# Side-chain replacements in a minibinder against a YbhB/YbcL family protein

A proline in a surface loop is the landmark of this site on the target, a YbhB/YbcL family Raf kinase inhibitor-like protein. Around it lie a leucine and a valine from the same loop, a tryptophan on a strand, and a second, proline-rich loop bearing a histidine. The binder has 63 residues, arranged as three helices and a C-terminal tail.

Target sequence: MAQNFFVDELEITSPAFDNHGRIPDKHTSNGENVSPPLEWSGVPEGTVAFAVVCHDPDAPLVDGWTHWVAYGIPGDATGLPEGAADLVEGPHTGGEDGYSGPAPPPGHGKHHYYFWVYALNEEPDLEPGLSRRELLEAIEDSVIEQARIIGTYDN

Starting binder: RNFWEVLKEGGYTEEEIEEYLRLHRAVADGEDITPEERARLEEMYLEITEIILEAVKRGGFHF

Computed backbone of the complex, before any changes:
């Protein structure tokens, strides 16, 4: 896809953690393992859907570790609640659909968990169960803006 | 099973795992490591990724 030259002010925040702040145990494998609440604003005109991906590039593996692949989110949404249900989801790297929170190896130090939101001007007919790579490839031509918030966690 | 347990089953000693995590962290933080350390890290990185992804496929590991 050619680069999108339209600049908008899409922003994503969480009431549960600040950008570069520690993710509460509730949203990790050390707690309830429920997805964090997310809020976004500055949605570009023409947005008809969103996708959300959580990915940890610090995981000590080739290609990092994906924690959440969610899509088909309505274009009038301003976020997702804690433990969001009824989403179209694909597998995290552990192989199950939905959110699986941070579980970094003890002794490796602080990991960064990127929660991306993608605003789409067109929603391809997407099947459930797309991996992160499959989703990003399928929406590449439809993304008009993206934003991210970074949470941290260590064991 | 956790990361440590999976790697020990895959033949890694605790000392090797500690070294791997230290070297990976150092590179991630932009610190210098020696060329010998980098070569060792890269070898372990590929092998460890294969071990972990096999454990995921067998259904006994989450990261």

All structures here, and all judgements of whether a replacement helps, harms or preserves binding, are computed rather than measured.

In the starting model, binder residues F3, Y20, L21, H24, Y45 and F63 gather around that proline, P60. The first two helices also meet the target loop running from P105 to K110. Helix 3 passes along target L61 and V62 towards W65, where the tail rests.

## Round 1: A28→L

Given A28→L in helix 2, the variant is expected to bind better than the starting design. Alanine makes no steady contact, whereas leucine reaches target D58. Binder W4 and R25 also gain packing against target P106 and G109, respectively, so the benefit need not come from the leucine contact itself. This variant becomes the current lead.

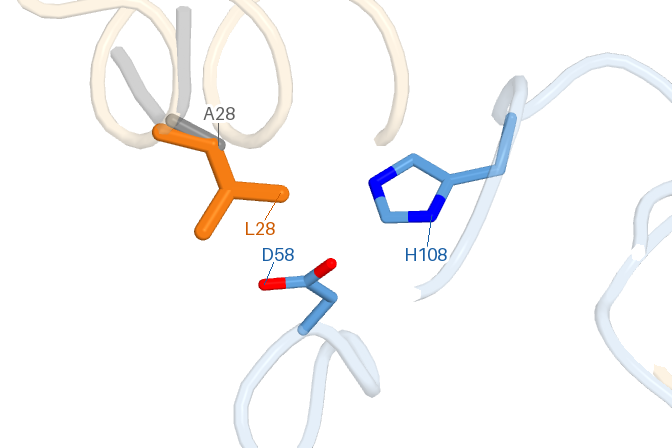
A28→L beside target D58 and H108, with the old side chain gray, the new one orange and target residues blue. Dashes in these pictures mark polar contacts in a single prediction; some don't hold up in repeat predictions, and the text doesn't count them.

## Round 2: L28→I

With L28→I, the predicted interaction is essentially unaffected. Isoleucine lies against target D58 just as leucine does, which suggests that the position of the branch matters little here. The current lead keeps L28.

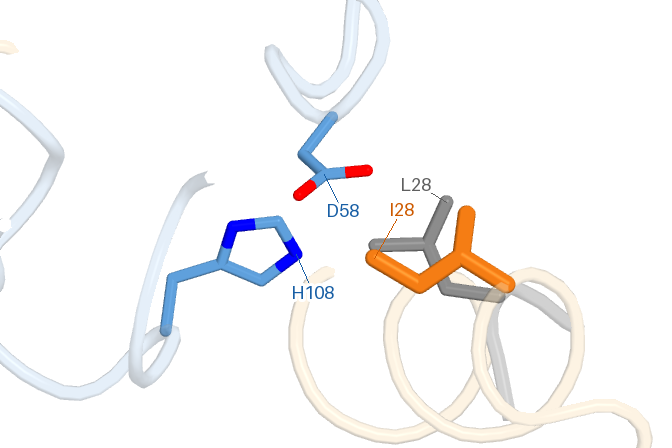
L28→I with target D58 and H108.

## Round 3: H24→W

With H24→W in helix 2, the design is predicted to bind far worse. The binder's histidine touches target P60 and H108 and forms a hydrogen bond to the latter. The tryptophan variant cannot be placed reliably on the target, so a poor fit for the larger ring is only an inference. H24 stays.

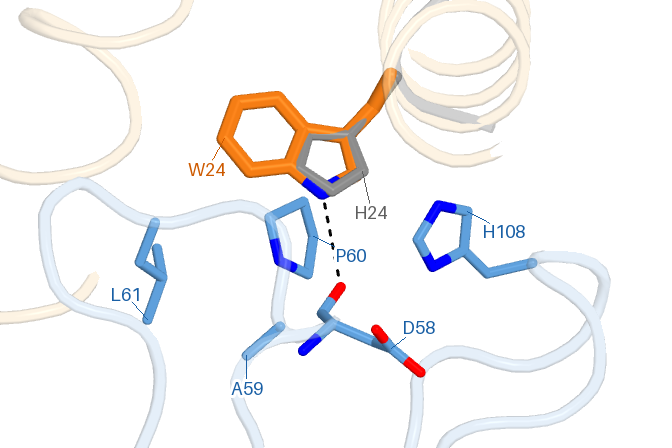
H24→W with target D58, P60, L61 and H108.

## Round 4: F63→I

Given F63→I at the end of the tail, the variant is expected to surpass the current lead by a wide margin. Phenylalanine spreads across target A59, P60, L61, W65, P104 and P105, while isoleucine meets just L61 and W65. A compact aliphatic group may sit more comfortably between these hydrophobic residues, although the contacts alone do not explain the gain. I63 is carried forward.

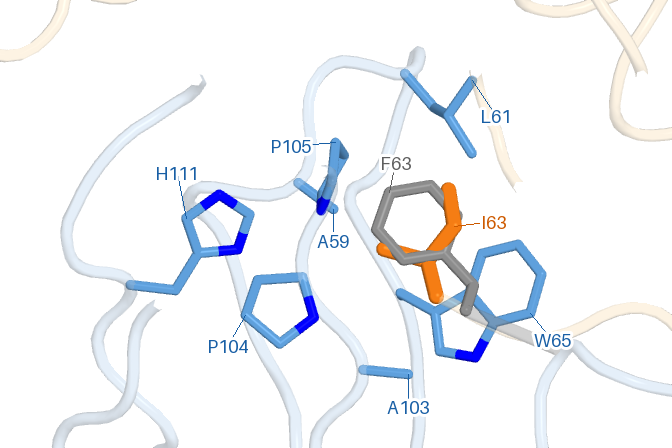
F63→I among target A59, L61, W65, P104 and P105.

## Round 5: H24→Y

Under H24→Y, the modelled interaction is strongly disfavoured. As with tryptophan, no dependable bound arrangement emerges. Tyrosine is aromatic and can form hydrogen bonds, but its hydroxyl lies farther out than histidine's nitrogens and probably cannot reproduce the link to target H108. The histidine is retained.

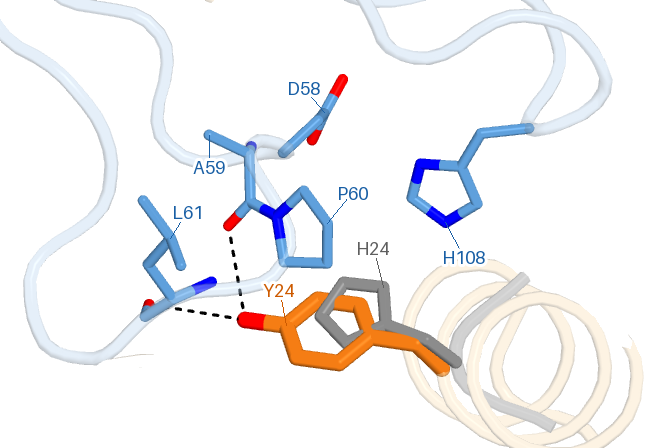
H24→Y with target D58, P60, L61 and H108.

## Round 6: Y45→L

With Y45→L in helix 3, predicted binding improves. Tyrosine contacts target P60, L61 and V62 and hydrogen-bonds to the L61 backbone. Leucine keeps only the packing against L61 and V62. An aliphatic partner may suit those two side chains well enough to outweigh the lost bond. L45 joins the current lead.

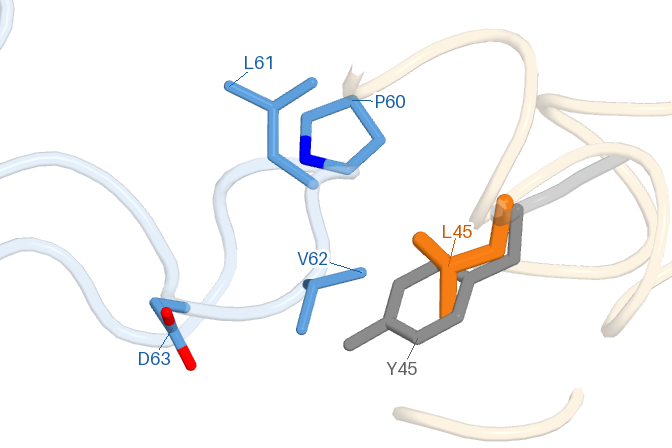
Y45→L beside target P60, L61, V62 and D63.

## Round 7: T49→W

Given T49→W, a turn farther along helix 3, the variant is expected to fall far short of the current lead. Threonine both touches target V62 and hydrogen-bonds to its backbone. Tryptophan keeps the touch but loses the bond, possibly leaving a backbone group covered and unpaired. Extra packing by binder W4 and L21 does not compensate, and T49 stays.

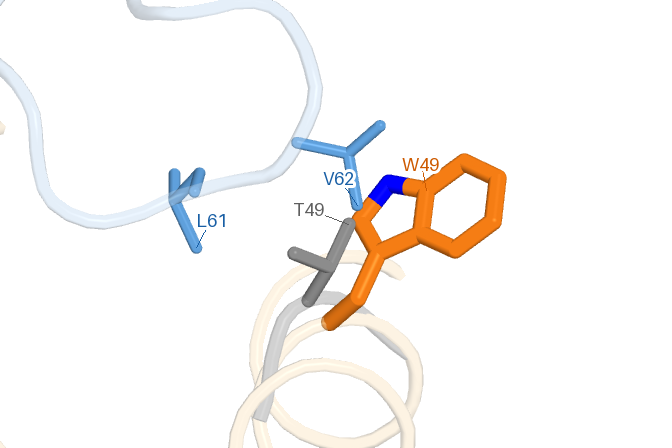
T49→W with target L61 and V62.

## Round 8: L46→R

Under L46→R in helix 3, the computed interaction is about the same. Both side chains merely graze target V62, so the position seems peripheral enough to accept a long, charged residue. The current lead is unchanged.

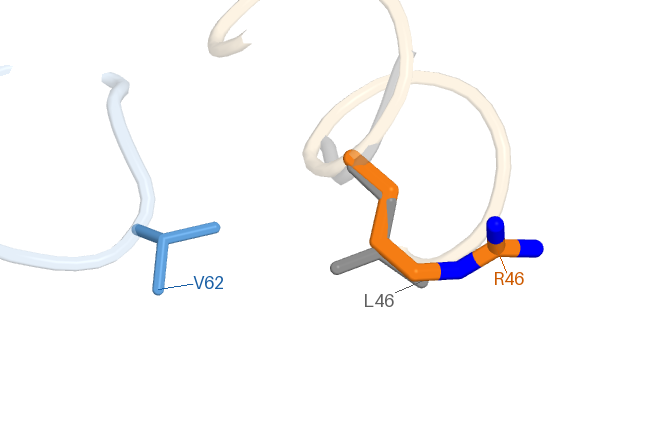
L46→R near target V62.

## Round 9: I52→V

With I52→V in helix 3, the design is predicted to bind about equally well. Valine is one carbon smaller yet preserves the contacts with target L61 and W65, apparently covering this hydrophobic patch adequately. The current lead retains I52.

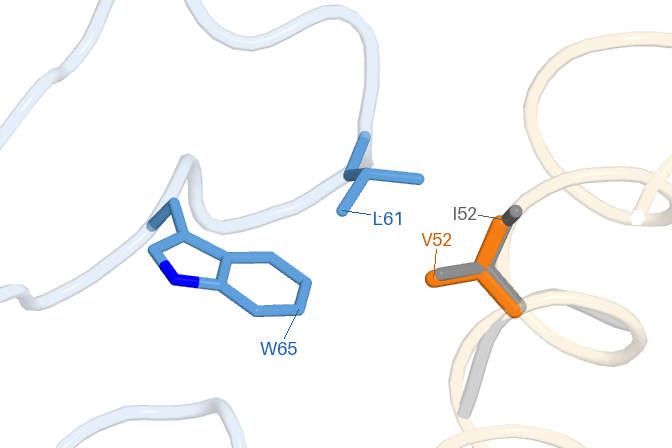
I52→V with target L61 and W65.

## Round 10: F3→G

Given F3→G in helix 1, expected binding drops far below that of the current lead. The phenyl ring bridges target P60 and P105, a favourable kind of contact because proline rings stack well against aromatic faces. Glycine removes that bridge and may also loosen the helix, but the resulting complex is too uncertain to separate these effects. F3 is kept.

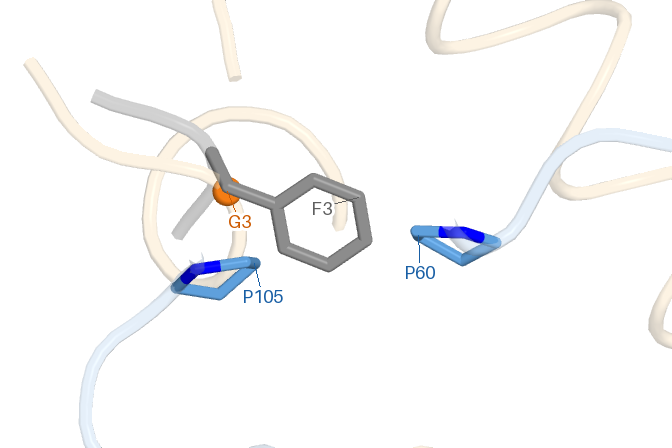
F3→G with target P60 and P105.

## Round 11: I63→V

With I63→V in the tail, the interaction is predicted to be much weaker. In the current lead, isoleucine contacts target L61, W65 and P105, and its backbone hydrogen-bonds to H67. Valine retains only W65, and binder W4 and Y20 lose their bonds to the target backbone. Since phenylalanine also fares much worse, this position appears to have a narrow size preference. I63 stays.

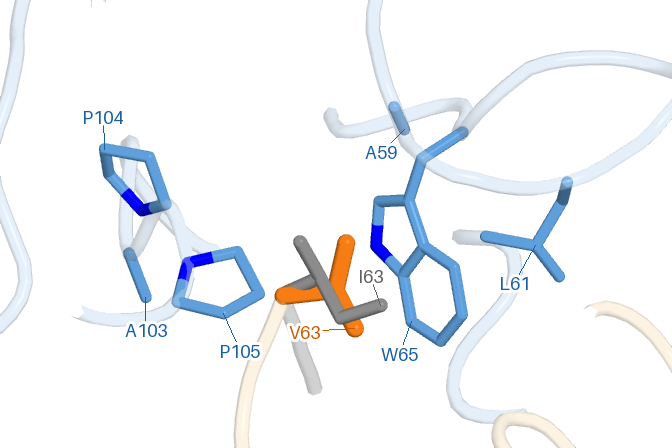
I63→V among target A59, L61, W65 and P105.

## Round 12: H62→V

With H62→V in place, modelled binding is much as before. This tail histidine leans on target W65, whereas valine only brushes A103. Its contact with the tryptophan therefore seems dispensable. The current lead keeps H62.

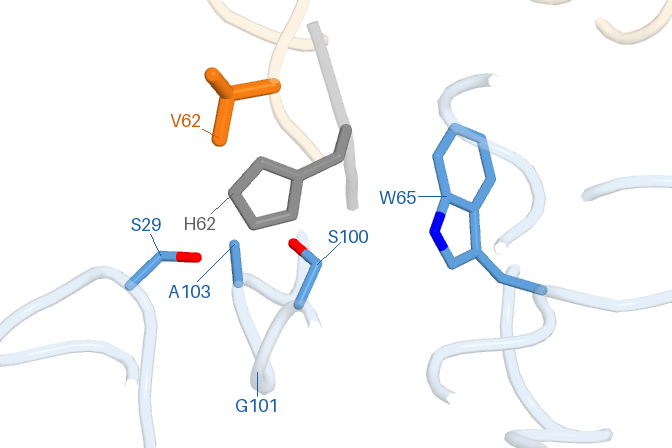
H62→V near target W65, S100, G101 and A103.

## Round 13: T49→I

Given T49→I, the variant is expected to bind far less well than the current lead. Isoleucine shares threonine's β-branching and still meets target V62, but has no hydroxyl for the backbone hydrogen bond. Other contacts shift too, with binder H24 and V56 losing some packing. Still, two quite different replacements now lose the same bond and fare badly, which points to the hydroxyl. T49 remains.

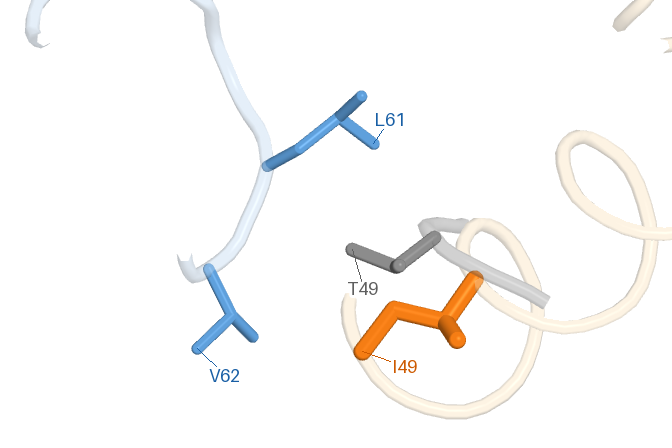
T49→I with target L61 and V62.

## Round 14: L46→A

Under L46→A, the predicted interaction is effectively unchanged. Alanine gives up leucine's glancing contact with target V62. Together with the arginine result, this suggests that position 46 contributes little to the interface. The replacement is not carried forward.

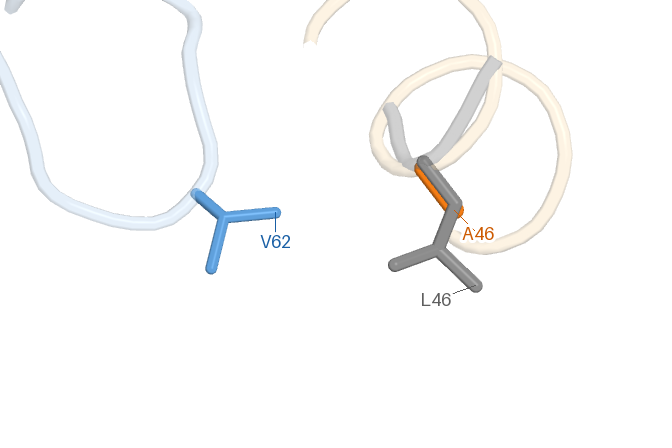
L46→A near target V62.

## Round 15: H24→W

With H24→W, this time alongside I63 and L45, the design is again predicted to bind far worse. Here there is a model to interpret: tryptophan lies against target A59, P60 and H108 and bonds to the D58 backbone. However, the hydrogen bond to H108 disappears, binder L21 leaves target P60, and binder I63 leaves target P105. The larger ring seems to make its contacts at its neighbours' expense, and H24 stays.

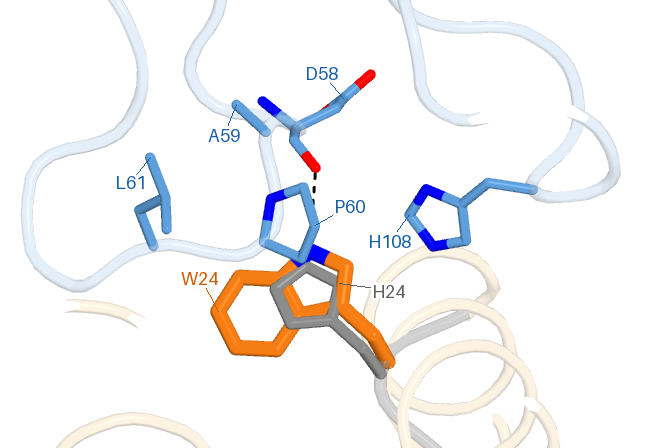
H24→W with target D58, A59, P60 and H108.

## Round 16: L21→N

Given L21→N in helix 2, the variant is expected to trail the current lead by a wide margin. Leucine sits against target P60 and H108, while asparagine only skims G107 and H108. Binder Y20 and R25 also lose their bonds to the backbone of target P60 and K110, respectively. A polar amide is probably a poor filler between these rings, and L21 is retained.

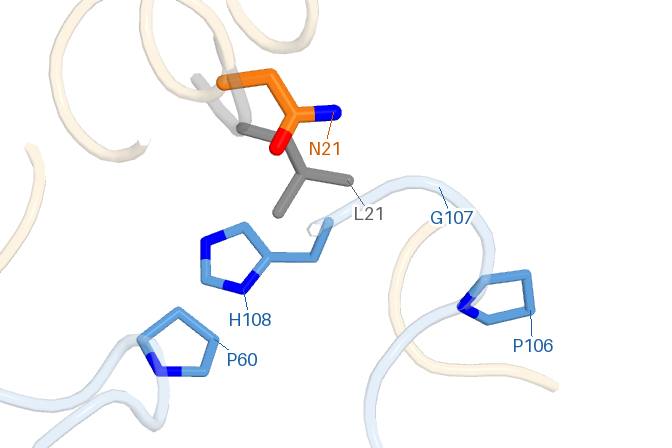
L21→N with target P60, P106, G107 and H108.

## Round 17: L28→A

Under L28→A, which restores the starting residue, the computed interaction is about the same. The contact with target D58 goes, and binder W4 and Y20 lose bonds to the target backbone, while Y20 and H24 form new ones with target H108. This rearrangement may compensate, or leucine's advantage in round 1 may depend on the rest of the sequence. The current lead keeps L28.

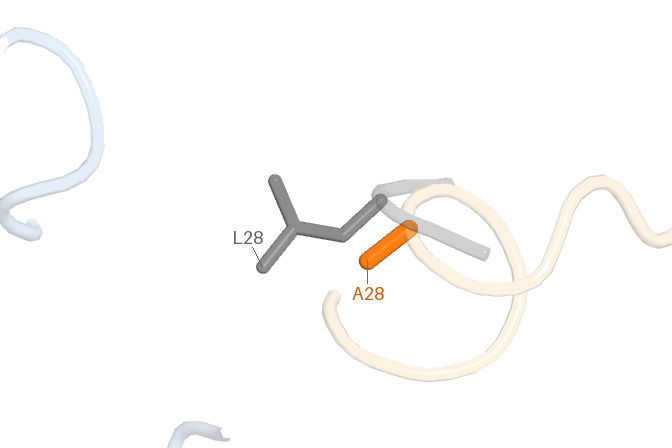
L28→A, with the previous binder superimposed on the new pose.

## Round 18: R25→T

With R25→T in helix 2, predicted binding is weaker. Arginine lies along target H108 and G109 and hydrogen-bonds to the backbone of H108 and K110. Threonine still touches H108 but appears too short to make those bonds. Binder W4 and Y20 lose theirs as well, and added packing from helix 3 does not make up the difference. R25 stays.

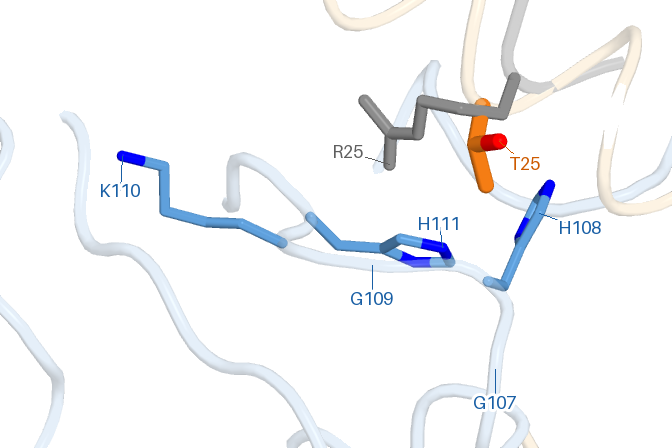
R25→T beside target H108, G109 and K110.

## Round 19: F61→V

Given F61→V in the tail, the variant is expected to surpass the current lead in binding. Phenylalanine rests on target W65, whereas valine scarcely reaches W65 and G94. Elsewhere, binder W4 and L21 gain packing against target P106 and P105, respectively, while binder I63 loses its P105 contact. The same gains occur in poorer variants, so the contacts offer no clear explanation. V61 is carried forward.

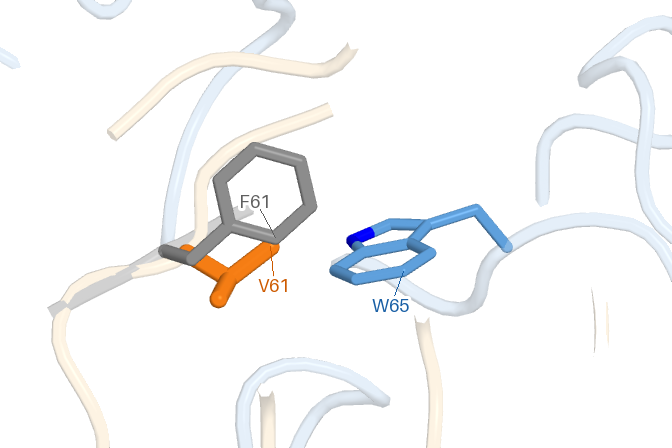
F61→V next to target W65.

## The best design

The round 19 variant ranks highest in the series, combining A28→L, Y45→L, F61→V and F63→I. It is predicted to bind far better than the starting design, and its interface is modelled with confidence.

Final binder: RNFWEVLKEGGYTEEEIEEYLRLHRAVLDGEDITPEERARLEEMLLEITEIILEAVKRGGVHI

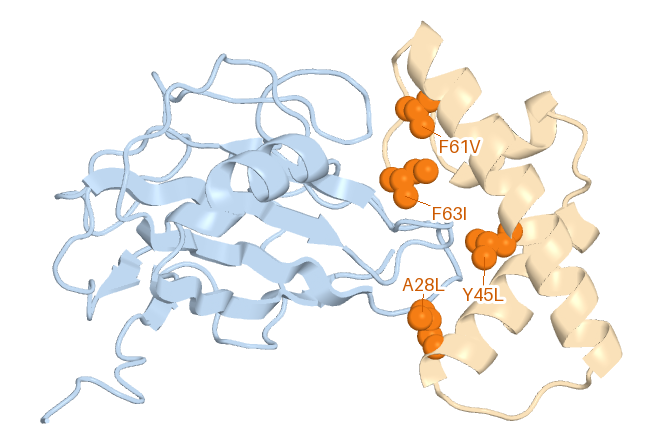
The whole final complex, with the target pale blue, the binder pale orange and side chains that differ from the start as orange spheres.

## What this target wants from a binder

The predictions favour hydrophobic cover over target P60 and P105, supplied by an aromatic ring at binder position 3 and a leucine at 21. Around that cover they favour well-placed hydrogen bonds: binder H24 to target H108, the long R25 to the backbone of target H108 and K110, and the T49 hydroxyl to the backbone of target V62. Binder W4 and Y20 add further bonds to the target backbone, though neither is varied here.

Along target L61, V62 and W65, the models prefer moderately sized aliphatic groups, with leucine at binder position 45, isoleucine or valine at 52, and isoleucine at 63. Valine also does better than phenylalanine at 61. Positions 46 and 62 tolerate the replacements tried, and the benefit of leucine at 28 appears to depend on context.

The changes to avoid, by these predictions, are larger rings at binder position 24, hydrophobic substitutes for T49, removal of the F3 ring, a small polar residue at 21, a short one at 25, and either valine or phenylalanine at 63. A side chain's fit seems to matter more here than how much of the target it touches.